Engineer: The target is the Bacillota ribosomal processing cysteine protease Prp: MTKVRFFLSAQGIHGFEIKDHSGYADHGQDIVCAAISALGQTAVIGLTEVLGMDCSVDIRDAYLACYLPKEMAPAVWEHSQTLLQTLYRGLTAIQAEYPDYLRIREVEQR

The starting minibinder is: GSSSSSSIASKLKKLKPKVLSLLRNVIDAAEKAEDSEDSEENKKLLKIVKKHLRDLFRAFFNIAGGDSALADLFDEFDEFFDSS

Predicted starting complex, target first:
């Protein structure tokens, strides 16, 4: 089961962690893993390459984490929230179709 | 950088094959399962992924101010939507 954590505050989403294989199918044939990876990695590309944010990123086998820097321009923050909220909605839609293979939790970061 | 939007476009052109490869992996997995009992659920999953990847790319365009390099990536991505 893939486990996803979104780290929240009153201001919004500060980062996320995606870990573990879904267990839906064999590696390389697991559409659930492929879907989660596509959304997660594309969101990281948006944050680090398109927005130019200095995120803390860790990408390993069955592990993807991205944490926003502490300081940024307000417009950059707003764009990051659009990207992260889109990721959250996409993963939530996957969880609804594959509830045994993906679990999303919100973690208060205060 | 001090670079203009054209420098951002050059970086994004290098990211284009990486993003398309991620979508290709989902499409390939769905095609391998096309003859299985899970085929209809996998079609729904593919639609979910395409929709949310499209929303992410739209945000990229807005951030970059509609750069031509991102327009090409969006057009190729949109073609995957039309082909399915």

Where does it sit?

Analyst: Its two helices cover a largely hydrophobic face, formed by the target's Ile31 to Val50 and His79 to Tyr98 stretches. All structures and binding effects here are computed predictions, not measurements.

Engineer: The first candidate has V19I, V26E, K32R and I48Y. Binder Val19 touches target Thr42, Val26 meets target Ile31 and Ala34, and Ile48 meets target Ala93.

Analyst: Computed binding goes down sharply, and no reliable pose emerges. A charge against the target's nonpolar Ile31 is one plausible cause.

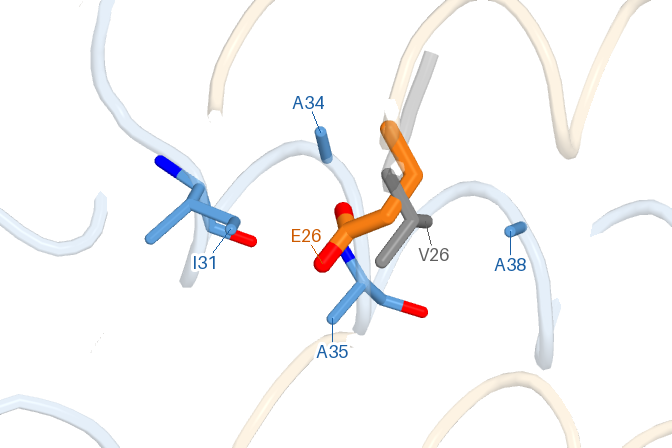
V26E beside target Ile31 and Ala34, with the old side chain gray, the new orange and the target blue. Here and below, any dashes link polar atoms that lie close in one sampled model; only those that persist from model to model count as bonds in the text.

Engineer: What about K18D, L22V, L45H and K51R? Binder Leu45 nestles among target Ile31, Val32, Ala35, Ile94 and Tyr98.

Analyst: This is a far poorer predicted binder, with no trustworthy placement. Histidine probably suits that greasy pocket badly, though the other substitutions may contribute.

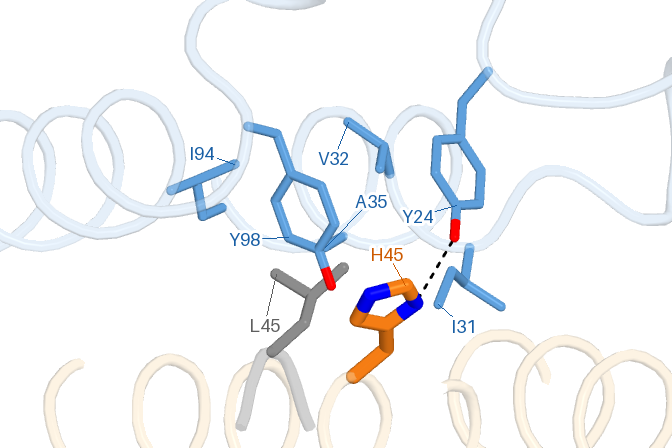
L45H among target Ile31, Val32, Ile94 and Tyr98.

Engineer: And L22I with D55I? Leu22 rests on target Ala38 and Gln41, while Asp55 grazes target Thr86.

Analyst: The score is essentially level, so neither is kept. Ile22 preserves the leucine's contacts, and Ile55 settles against target Thr86 without evident benefit.

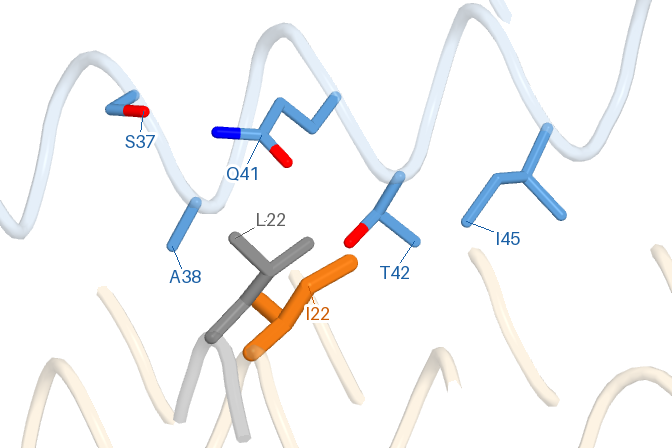
L22I near target Ala38 and Gln41.

Engineer: Next come E37Q and L56Q. Loop residue Glu37 has no lasting contact; Leu56 lies against target Thr42, Leu83 and Thr86.

Analyst: The pair is superior by the score and becomes the running best. Gln37 touches target Tyr24 and hydrogen-bonds to the target backbone at Gln29, while Gln56 does so at Leu39. Binder Lys18 also gains a salt bridge to target Glu49. Both amides plausibly help by satisfying backbone groups.

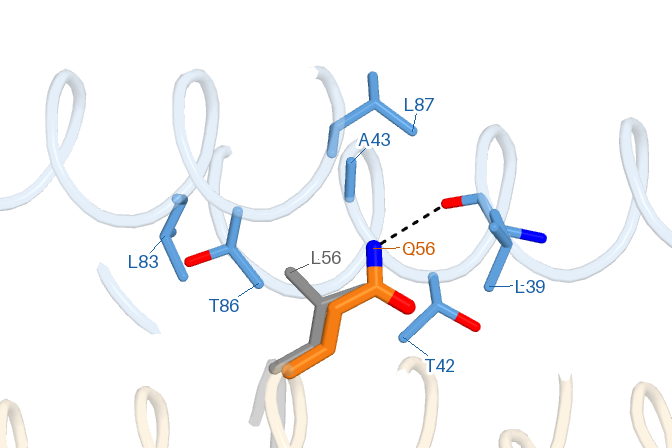
L56Q beside target Leu39, Thr42 and Thr86.

Engineer: How about L15N, V19Q, H52F and A59Q? Leu15 touches target Ile45 and Glu49; His52 meets target Leu39, Arg89, Gly90 and Ala93.

Analyst: Computed binding goes down. Phe52 shifts toward target Thr86 and Leu87, Gln19 trades target Thr42 for Ile45, and binder Lys18 loses its salt bridge. Those changes may outweigh Gln59's new hydrogen bond to target Thr86.

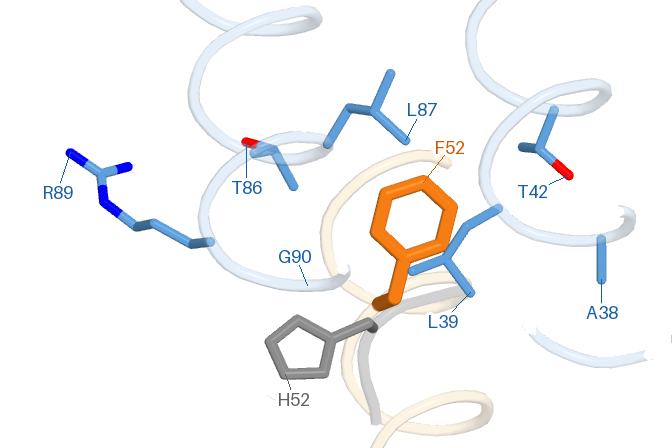
H52F near target Leu39, Thr86 and Leu87.

Engineer: What of E41D and F60L? Glu41's backbone bonds to target Tyr98, and Phe60 spans target Thr42, Ile45, Gly46, Val50 and Leu83.

Analyst: That candidate is inferior by the score. Asp41 keeps the bond, but Leu60 reaches only target Val50 and Leu83, so reduced coverage may be responsible.

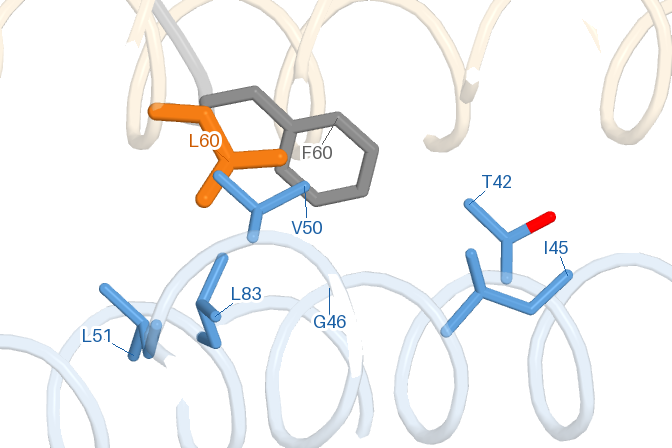
F60L near target Gly46, Val50 and Leu83.

Engineer: Consider L15A, A33G, S39P and H52N. Leu15 and His52 sit as before, Ala33 skims target Gln29, and Ser39 has no steady partner.

Analyst: It is a better predicted binder, and all these substitutions enter the running best. Asn52 retains target Leu39 and Gly90 and hydrogen-bonds to the backbone of target Thr86. Ala15 makes little contact, while binder Leu12 now reaches target Val50. The new bond may help, but its effect isn't isolated.

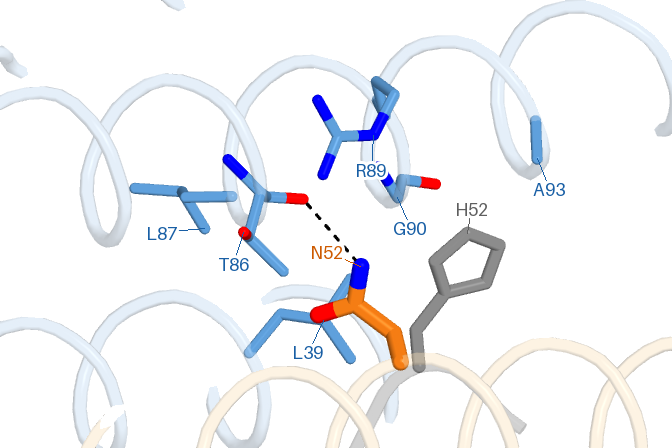
H52N beside target Leu39, Thr86 and Gly90.

Engineer: Then L12Q, L22I, L53R and D55E? Leu53 sits against target Ala38, Leu39 and Thr42.

Analyst: Computed binding goes down steeply, leaving no dependable pose. L22I is tolerated in an earlier candidate, so a likelier culprit is arginine's bulk and charge on that mostly nonpolar patch.

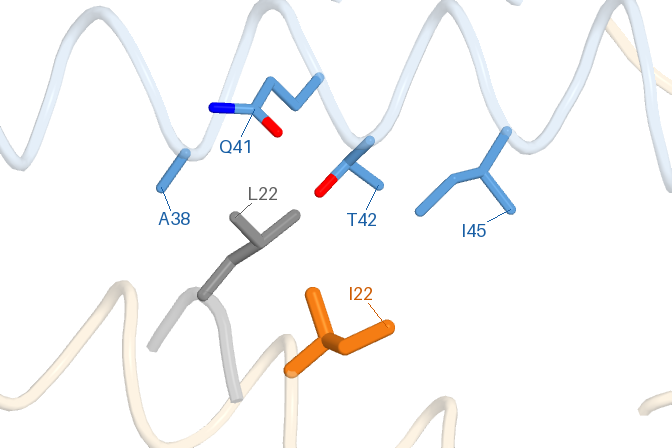
L22I near target Ala38 and Gln41, with the variant laid onto the earlier design's pose.

Engineer: Take A29I, K32T, I48W and N52L. Ala29 touches target Gln29 and Ile31, Ile48 rests on target Ala93, and Asn52 holds its backbone bond.

Analyst: The result is far inferior by the score. Trp48 extends to target Glu97, and Leu52 touches target Ile94 but cannot make the hydrogen bond. Binder Ala30 leaves target Ile31. Larger side chains may disturb the close fit.

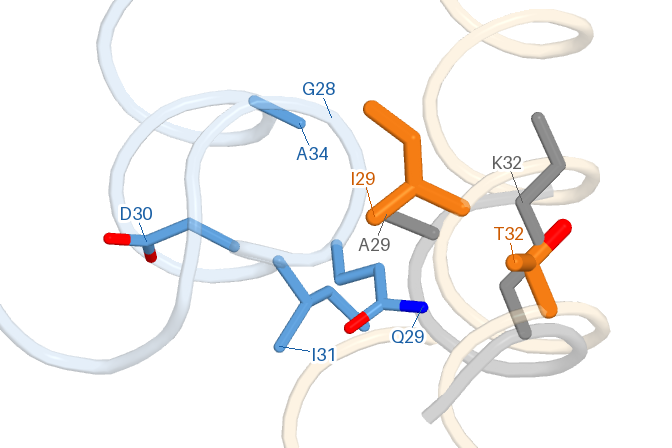
A29I and K32T near target Gly28, Gln29 and Ile31.

Engineer: What happens with K18F, V26L, I48H and F60H? Lys18 pairs with target Glu49, Val26 covers target Ile31 and Ala34, and Phe60 lies over target Gly46 and Val50.

Analyst: Computed binding goes down a long way, and the binder lands differently: Phe18 meets target Ala93 and Ile94, and His60 meets target Ala34. Losing both the salt bridge and a hydrophobic anchor could explain the move.

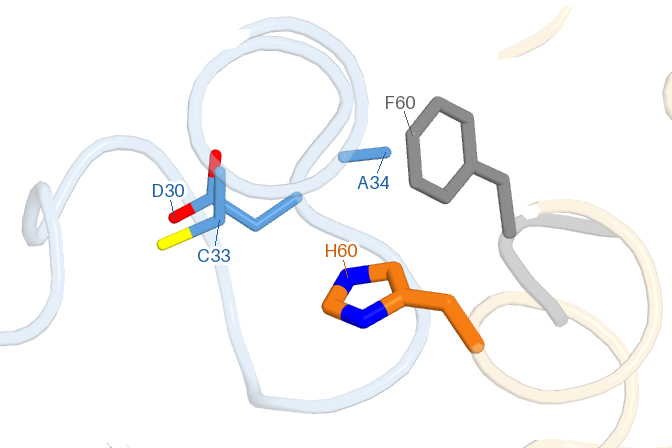
F60H near target Asp30, Cys33 and Ala34, with the old binder laid onto the new pose.

Engineer: And L12R, A29N, N52Y and F60D? Leu12 shares target Val50 with Phe60, and Ala29 borders target Ile31.

Analyst: It is a much poorer predicted binder. Asn29 bonds to the target backbone at Gln29 and Asp30, but Arg12 loses contact, Tyr52 gives up the bond to target Thr86, and Asp60 puts a charge against target Val50. Burying that charge is probably costly.

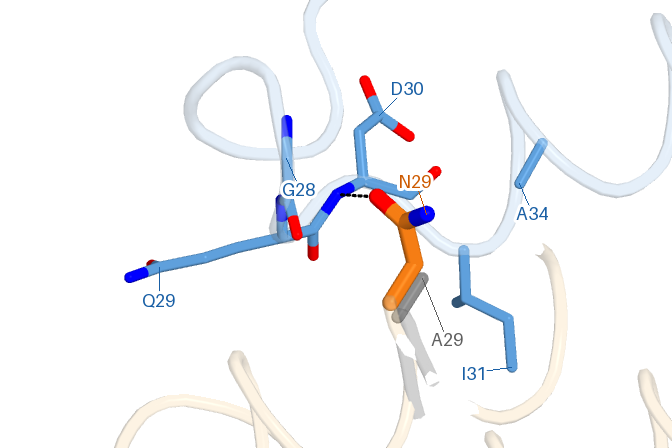
A29N beside target Gln29, Asp30 and Ala34.

Engineer: Suppose V26L, G33S, V49I and F60V. Val49 touches target Ala35 and Leu39, while Phe60 covers target Thr42, Gly46, Val50 and Leu83.

Analyst: Computed binding holds about steady, and the running best stands. Ile49 adds target Ile94, and Val60 exchanges target Thr42 for Leu51. Position 60 evidently needn't be aromatic, at least in this company. The contacts don't settle why valine fares better there than leucine.

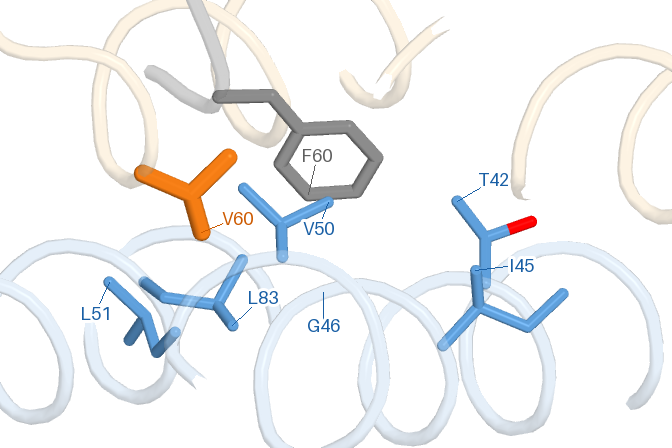
F60V near target Gly46, Val50, Leu51 and Leu83.

Engineer: How do V26T, A29T, Q37V and V49A fare? Val26 and Ala29 flank target Ile31, Gln37 bonds to target Gln29, and Val49 meets target Ala35 and Leu39.

Analyst: Together they are inferior by the score. Thr26 leaves target Ile31, Val37 cannot make the bond, and Ala49 hardly reaches its partners. Thr29's wider contact apparently fails to compensate.

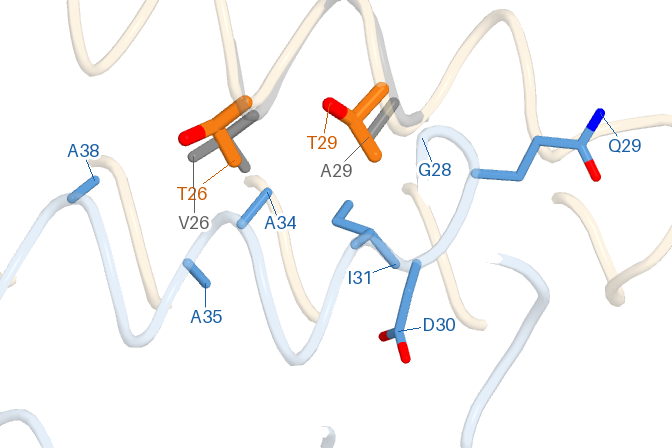
A29T and V26T near target Ile31, Ala34 and Ala35.

Engineer: What about K18R, L22K, A29V and I63T? Leu22 lies on target Ala38 and Gln41, and Ile63 on target Leu51 and His79.

Analyst: This makes a poorer predicted binder. Arg18 and Lys22 both pair with target Glu49, but the first helix shifts, pulling binder Val19 off target Thr42 and Val26 off target Ile31. The added salt bridge seems to come at the expense of packing.

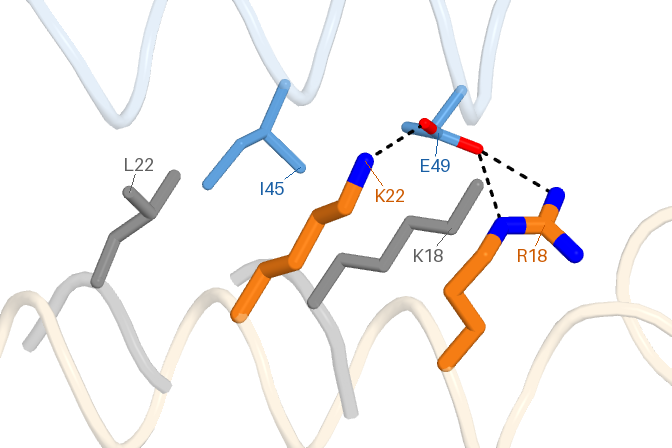
L22K and K18R near target Ile45 and Glu49, with the old binder laid onto the new pose.

Engineer: And E41K with A59N? Glu41 bonds through its backbone to target Tyr98; Ala59 brushes target Thr82 and Leu83.

Analyst: The score hardly moves, so neither stays. Lys41 adds a hydrogen bond to target Glu97's backbone, and Asn59 one to target Thr86. Such peripheral bonds may merely replace bonds to water.

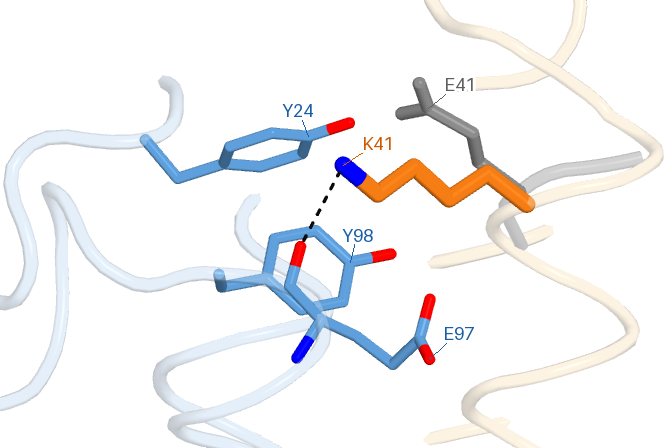
E41K beside target Glu97 and Tyr98.

Engineer: What if E41K accompanies L23F? Leu23 has no consistent target contact.

Analyst: Computed binding is again about unchanged, and the pair is not kept. Lys41 repeats its contacts and Phe23 finds no partner, which suggests both positions have some latitude.

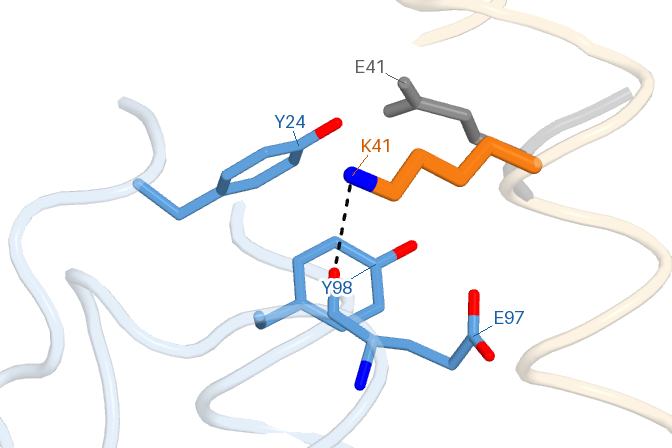
E41K with target Tyr24, Glu97 and Tyr98.

Engineer: Which design is best overall?

Analyst: The one carrying L15A, A33G, E37Q, S39P, H52N and L56Q, a better predicted binder than the start, with a confidently modelled interface: GSSSSSSIASKLKKAKPKVLSLLRNVIDAAEKGEDSQDPEENKKLLKIVKKNLRDQFRAFFNIAGGDSALADLFDEFDEFFDSS

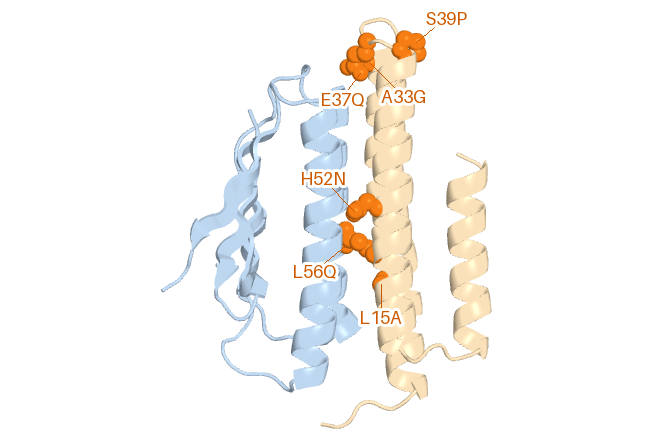
The final complex, target pale blue and binder pale orange, with side chains that differ from the start as orange spheres.

Engineer: So what does this target want?

Analyst: The predictions favor a hydrophobic core: binder Leu45 in the target's Ile31, Ile94 and Tyr98 pocket, Val49 and Leu53 over target Leu39, and a nonpolar residue at 60, with phenylalanine retained, over target Val50 and Leu83. Aliphatic binder residues at 19, 22 and 26 follow the target helix from Thr42 back to Ile31.

They also favor amides at binder positions 37, 52 and 56 that reach the target's backbone, and binder Lys18 opposite target Glu49. Candidates with charged or polar core residues, or rings at binder positions 48 or 52 in place of isoleucine and asparagine, are predicted to bind less well, although those substitutions always come in groups. Extra contacts at the rim bring no clear predicted gain.